Client: A phenylalanine on one of the target's strands lies against both helices of my minibinder. The target is a GNAT family N-acetyltransferase from Limosilactobacillus fermentum: MLEESFNDLFIGAFDDDGTLLGAGILTKGEDPDYPSEAWKIPATDDQIAILHLLAVGPAARGKGVASGLLAQLKQVAKEVGAIVIHLDVIDGTPPADALYQKNGYQLAKRVVIDYEDVGRQEANLYELKL

My starting design is: FIIEPKKDPDSNLFFLVVYSSGKKNLSKEEKEKIIKFLRSILKLLEESYDFTSRGKEYIRKMLLEAIERI

The predicted pose of the binder on its target:
């Protein structure tokens, strides 16, 4: 593993003019709110990266920014020593499920998560083998 | 913090990756670049479509804490 101690990783996607079109955030270590038995790919805490943010601005429409960010996040997660990326998609964001599936993520389990900031949510847990 | 520019040869997109590490000796210019970058993400967050579940306040806290560590 080339880098075992990262806490937070930030990525930005820019156009030719230097305008930030989208961003993502990874953190190292499993989210304690995720039920451990949900995951199909075995991994220890230090092998797991969590995708916390994938955001695309209004100027980014039609430019492949979300998929481009996901491709870079996959590569960067490998470089920092993760073997799997975990994330969740809550109800009400149907384009997100299609986006992640198109980019190789597999549904691990549908669960209920009780988040501090947004309360009780039904969510699809996705994982990507790196 | 490490700063890693990336260019996709098949697109008009340029990528910048910034992540924490054991590196301790950032130049003034590097610190300013990282802070500018993280602040631009804060601004984007106010306008963005978010494909993940966390609320914007949670993400804002992560970004502000990262800036404080620089």
């Amino acid at each position: 593993m080339l880098e075992e101690s990262f806490n937070d990783l930030f990525i930005g996607a820019f156009d030719d003019d230097g305008t930030l079109l989208g961003a993502g955030i990874l953190t190292k270590g499993e989210d304690p709110d995720y039920p451990s038995e949900a995951w199909k790919i075995p991994a220890t805490d230090d092998q797991i990266a969590i995708l916390h943010l994938l955001a695309v601005g209004p100027a980014a429409r039609g430019k492949g920014v979300a998929s481009g960010l996901l491709a870079q996040l996959k590569q960067v997660a490998k470089e920092v020593g993760a073997i799997v990326i975990h994330l969740d998609v809550i109800d009400g964001t149907p384009p997100a499920d299609a986006l992640y599936q198109k980019n190789g993520y597999q549904l691990a389990k549908r669960v209920v998560i009780d988040y501090e900031d947004v309360g009780r949510q039904e969510a699809n847990l996705y994982e990507l083998k790196l | 913090f490490i700063i890693e520019p990336k260019k996709d040869p098949d697109s008009n997109l340029f990528f910048l990756v910034v992540y924490s590490s054991g590196k301790k000796n950032l130049s003034k210019e590097e610190k300013e670049k990282i802070i500018k970058f993280l602040r631009s993400i804060l601004k984007l967050l106010e306008e963005s479509y978010d494909f993940t579940s966390r609320g914007k306040e949670y993400i804002r806290k992560m970004l502000l804490e990262a800036i404080e560590r620089i």

Consultant: That is target Phe10, whose strand pairs with the binder's second strand. All structures here are modeled, so every binding effect is a prediction. Mutations are in the binder; the residues they contact are the target's.

Client: Val17 packs against Leu9, Ile11 and Val76, Tyr19 against Leu9 and Val80, and Thr52 and Met62 against His52. Is binding lower or higher after p.Val17Phe + p.Tyr19Phe + p.Thr52Gln + p.Met62Arg?

Consultant: Higher, as predicted; this becomes the working design. Phe17 adds Gln72, Phe19 reaches Phe6, Gln52 pairs with Leu54's backbone, and Arg62 forms a salt bridge with Asp8. Fuller packing and matched charge may both contribute.

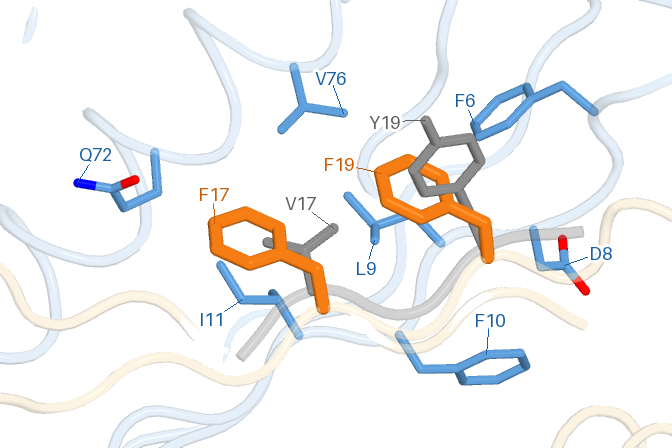
p.Val17Phe + p.Tyr19Phe near target Leu9, Ile11 and Val76, with old side chains gray, new ones orange and target residues blue. Each close-up shows one of several predicted models, with close polar atoms joined by dashes; the text follows the consensus of the predictions, so the two can differ.

Client: Leu16 pairs with Gly12, Ser20 with Asn7 and Asp8; Ser40 grazes Leu20, and Ser53 hydrogen-bonds to His52's backbone. Is p.Leu16Ile + p.Ser20Asn + p.Ser40Ala + p.Ser53Asn worth synthesizing for tighter binding?

Consultant: No, predicted binding is worse. Asn20 loses Asn7 and Asn53 loses His52, suggesting that small serines fit better.

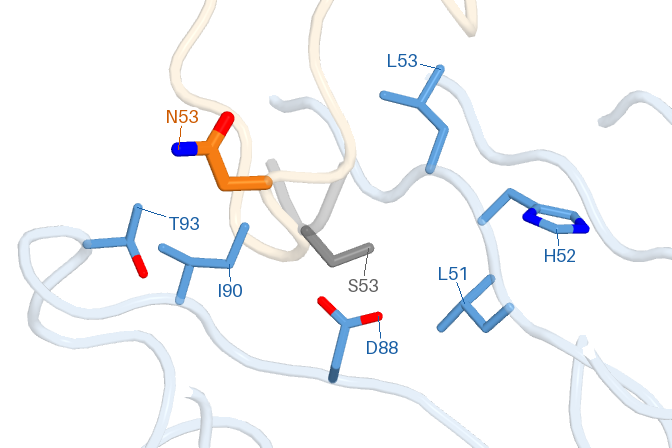
p.Ser53Asn near target His52, Asp88 and Ile90.

Client: Asn12 skims Asp16, Leu13 touches Val65, binder Phe14 pairs with target Phe14, and Tyr49 touches Ala55. Does p.Asn12Leu + p.Leu13Ile + p.Phe14Pro + p.Tyr49Leu help or hurt?

Consultant: It hurts, in the model. Ile13 shifts toward Gly68 and Leu69, and binder Phe15 takes over the pairing. Proline lacks a backbone amide hydrogen and probably disturbs the strand's alignment.

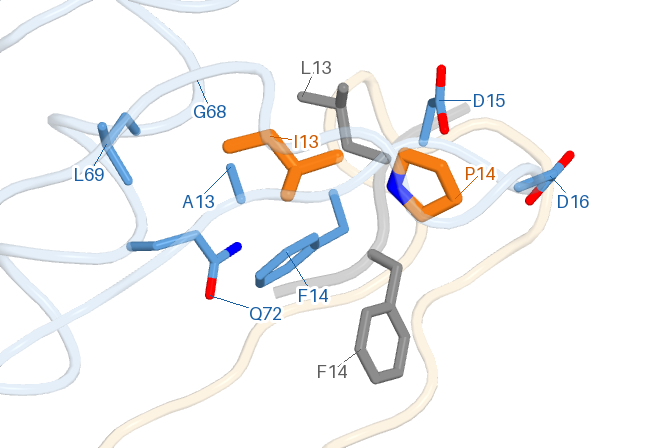
p.Leu13Ile + p.Phe14Pro near target Phe14, Asp16 and Leu69.

Client: Leu16 pairs with Gly12, Phe19 covers Phe6, Leu9 and Val76, and Phe37 spans Phe10 through Gly12, plus Phe14. Which way, if any, would p.Leu16Met + p.Phe19Glu + p.Phe37Met move binding?

Consultant: Downward, by prediction. The methionines keep most contacts, but Glu19 hardly reaches the target; its charge probably suits that hydrophobic patch poorly.

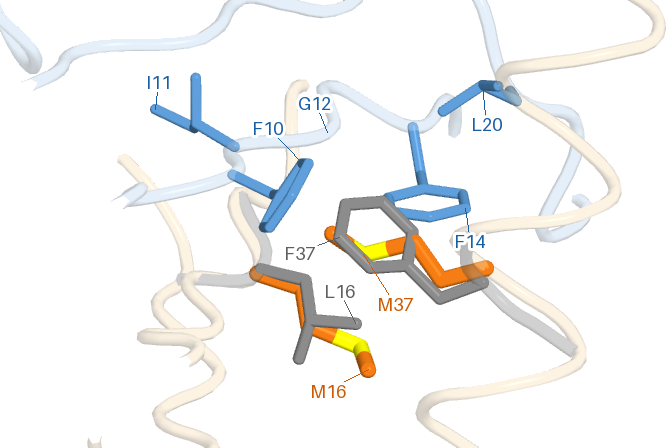
p.Phe37Met + p.Leu16Met near target Phe10, Gly12 and Phe14.

Client: Phe15 sits among Ile11, Ala13, Gly68, Leu69 and Gln72; Phe51 among Leu54, Val56, Ala96 and Leu99; Glu57 brushes Asp117. Is binding lower or higher after p.Phe15Gln + p.Phe51Ile + p.Glu57His?

Consultant: Predicted binding is lower. Gln15 leaves its pocket and Ile51 retains only Leu99, so lost hydrophobic burial is the likely cost.

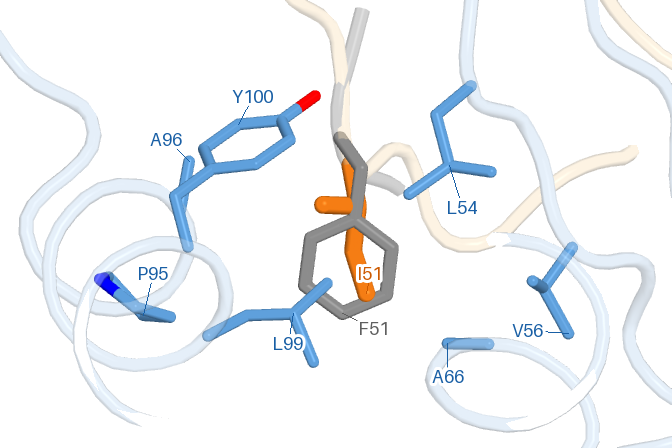
p.Phe51Ile near target Leu54, Ala96 and Leu99.

Client: Phe17 covers Leu9 and Ile11, Ser20 pairs with Asn7 and Asp8, Asp50 binds Val56's backbone and Arg61, and Arg54 meets Asp31 and Tyr115. Is p.Phe17Met + p.Ser20Asn + p.Asp50Val + p.Arg54Lys worth making?

Consultant: No, expect weaker binding. Met17 and Asn20 keep their partners, but Val50 gives up the Arg61 salt bridge and Lys54 leaves Tyr115, which may explain it.

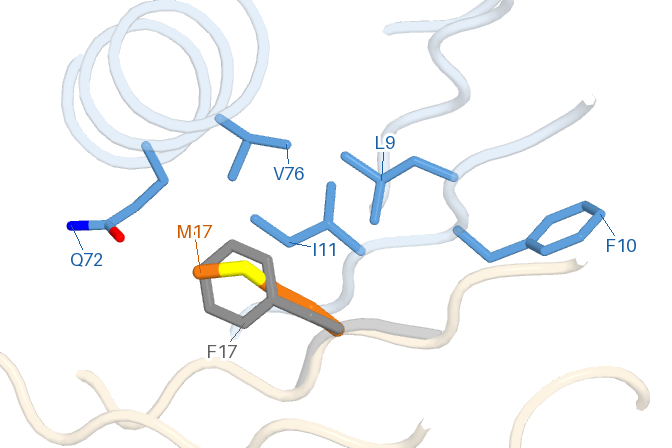
p.Phe17Met near target Leu9, Ile11 and Val76.

Client: Val18 pairs with and packs against Phe10; Leu44 touches Leu20, Gly22 and Ala55. Does p.Val18Ile + p.Leu44Phe help or hurt?

Consultant: It is predicted to hurt. Phe44 reaches further, to Val56 and Gly57, yet Ile18 stops packing against Phe10 and binder Phe51 leaves Leu54. The added bulk may displace neighbors.

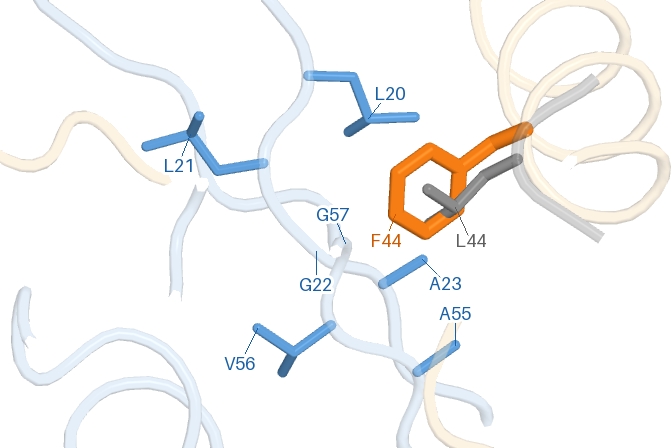
p.Leu44Phe near target Gly22, Ala55 and Val56.

Client: Phe15 and Phe17 both contact Ile11 and Gln72, and Tyr58 rests against His52. Where would p.Phe15His + p.Phe17His + p.Tyr58Phe move binding?

Consultant: Far downward, in the prediction. Phe58 keeps His52, but both histidines abandon their pockets and the strand pairing shifts. These polar rings seem poor substitutes for phenylalanine.

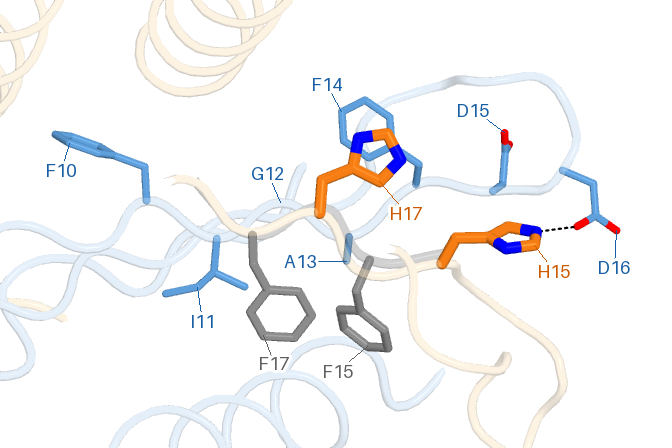
p.Phe15His + p.Phe17His near target Ile11, Gly12 and Phe14.

Client: Phe15 reaches Gly68 and Leu69, while Asp50 binds Val56 and Arg61. Is binding lower or higher after p.Phe15Ile + p.Asp50Glu?

Consultant: Lower, as modeled. Ile15 falls short of Gly68 and Leu69; Glu50 keeps the salt bridge but loses the backbone bond. Shape apparently matters alongside hydrophobicity and charge.

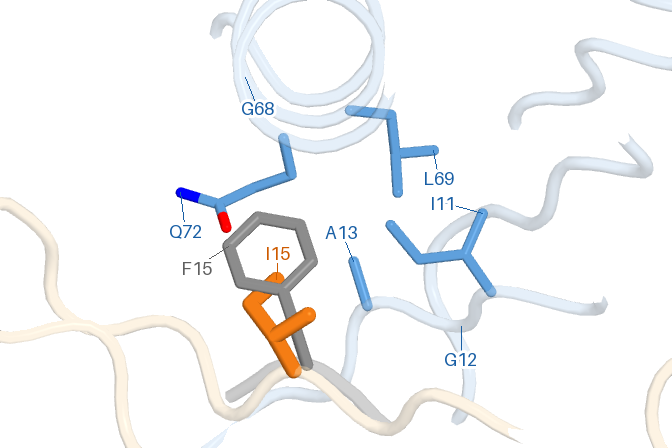
p.Phe15Ile near target Ile11, Gly68 and Leu69.

Client: Phe19 covers Phe6, Leu9 and Val76, Leu38 touches Phe10, and Arg69 has no stable partner. Is p.Phe19Ile + p.Leu38Met + p.Arg69Glu worth synthesizing?

Consultant: No, it is expected to bind worse. Met38 keeps Phe10 and Glu69 stays unpartnered. Ile19 trades Val76 for Leu2, perhaps a poorer fit.

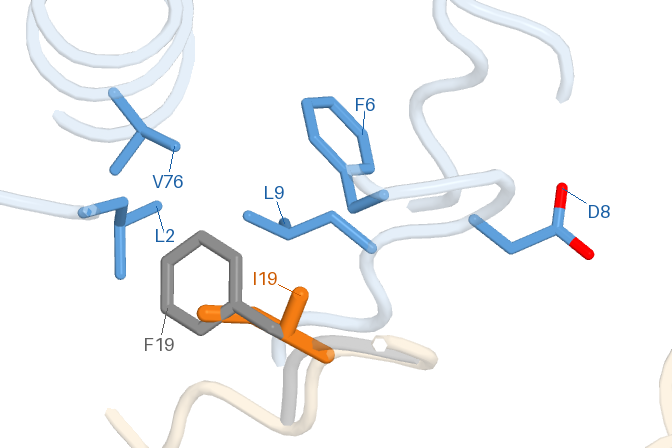
p.Phe19Ile near target Leu2, Leu9 and Val76.

Client: Binder Glu4 has no lasting contact, and Ser21 grazes Ser5. Does p.Glu4Arg + p.Ser21Thr help or hurt?

Consultant: It helps predicted binding and becomes the working design. Arg4 forms a salt bridge with Glu79, the likely benefit. Thr21 stays marginal, though binder Lys23 now pairs with target Glu4.

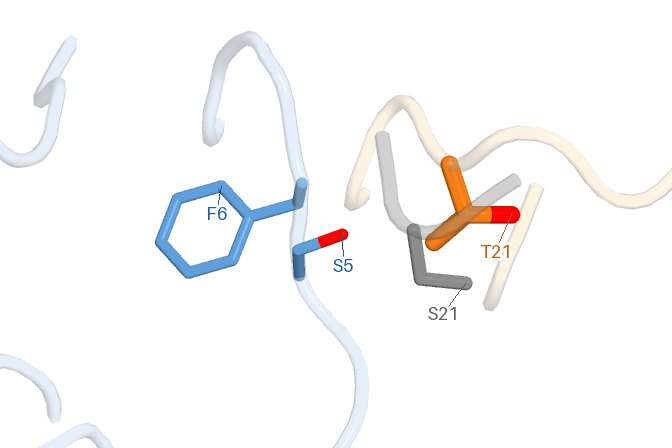
p.Ser21Thr near target Ser5 and Phe6.

Client: Phe17's contacts include Gln72, and Arg62 pairs with Asp8. Which way would reverting them, p.Phe17Val + p.Arg62Met, move binding?

Consultant: Downward, by prediction. Val17 loses Gln72, and Met62 swaps the salt bridge for packing against Ile25 and His52. At least one of those first-round mutations evidently matters.

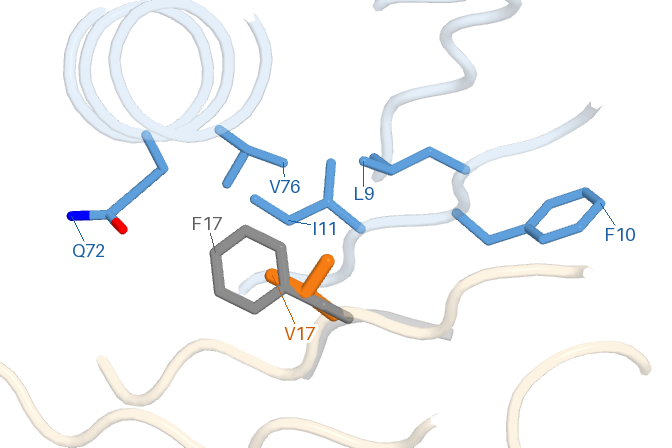
p.Phe17Val near target Leu9, Gln72 and Val76.

Client: Lys6 hydrogen-bonds to Gln72 and Gln75; Ile59 touches Ile25, His52 and Leu53. Is binding lower or higher after p.Lys6Thr + p.Ile59Thr?

Consultant: The modeled binding is lower. Thr6 loses contact and Thr59 keeps only Leu53; both are probably too small.

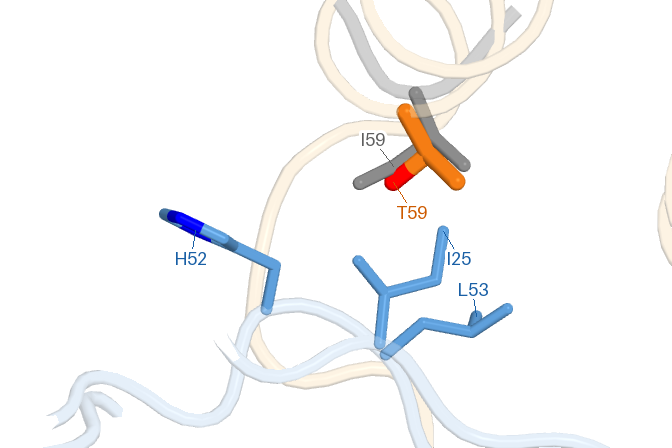
p.Ile59Thr near target Ile25, His52 and Leu53.

Client: Phe37 spans Phe10 through Gly12, plus Phe14; Leu63 touches Phe10 and Ile25. Is p.Phe37Trp + p.Leu63Ile worth making?

Consultant: Probably not; predicted binding looks about the same, so the working design stands. Trp37 finds no new partners and Ile63 keeps only Ile25. A larger ring seems tolerated here.

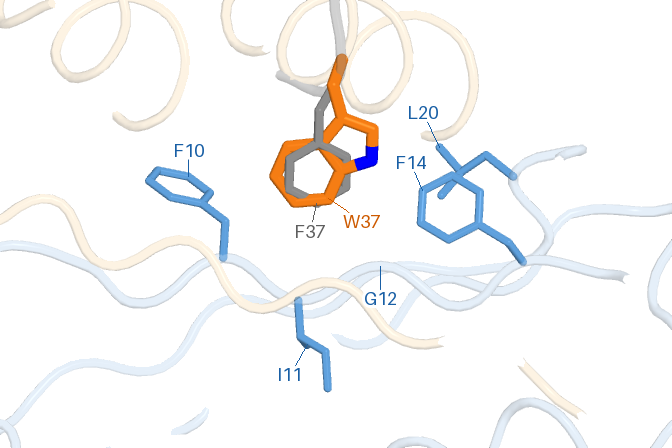
p.Phe37Trp near target Phe10, Gly12 and Phe14.

Client: Binder Phe14 pairs with target Phe14, Ser40 skims Leu20, and Tyr49 touches Ala55. Does p.Phe14Tyr + p.Ser40Asn + p.Tyr49Asn help or hurt?

Consultant: It helps, in the model, and becomes the working design. Tyr14 preserves the pairing, both asparagines hardly engage, and binder Phe51 gains Pro95. These contacts don't clearly explain the improvement.

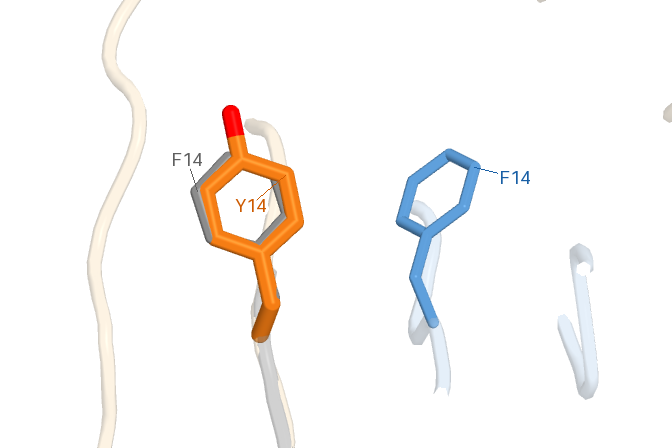
p.Phe14Tyr beside target Phe14.

Client: Lys6 bonds to Gln72, Phe37 covers the Phe10 strand, Leu44 touches Gly22 and Ala55, and Asn49 brushes Thr93. Where would p.Lys6Arg + p.Phe37Ala + p.Leu44Met + p.Asn49Arg move binding?

Consultant: Far downward, as predicted. Arg6 gains Glu79, Met44 shifts toward Leu20 and Gly57, and Arg49 stays marginal. Ala37 loses all stable contact, and the missing ring is the likeliest cause.

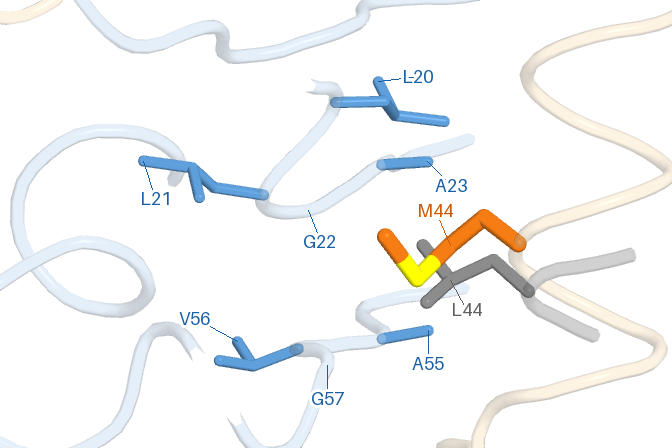
p.Leu44Met near target Leu20, Gly22 and Gly57.

Client: Which design is best overall?

Consultant: The one carrying rounds 1, 11 and 15, predicted to bind far better than the start, with a confidently modeled interface: FIIRPKKDPDSNLYFLFVFSTGKKNLSKEEKEKIIKFLRNILKLLEESNDFQSRGKEYIRKRLLEAIERI

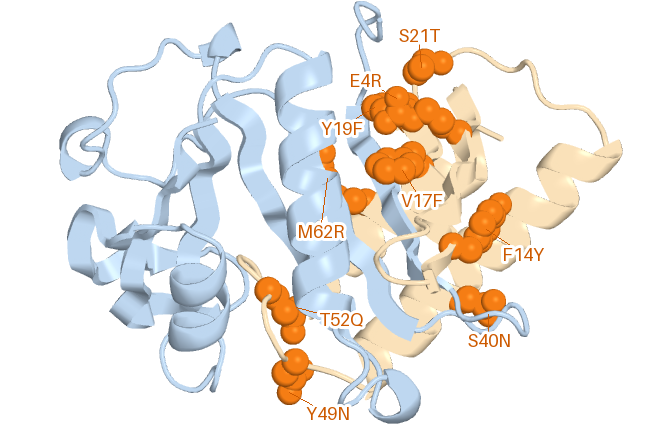
The final complex, target pale blue and binder pale orange, with side chains changed from the start as orange spheres.

Client: What does this target want?

Consultant: The predictions favor a binder strand paired along target Asn7 to Phe14, with phenylalanines at binder positions 15, 17 and 19 covering the hydrophobic surface around target Leu9, Ile11 and Val76. They favor a large aromatic at 37 over target Phe10, Phe51 against target Leu54 and Leu99, Ile59 against target His52, and small serines at 20 and 53. At the edges, binder Arg4, Arg54 and Arg62 complement target Glu79, Asp31 and Asp8.

They disfavor proline in the paired strand, polar or smaller replacements for the buried rings, and extra bulk at 18 and 44 together. Because mutations came in groups, each single-position preference remains an inference.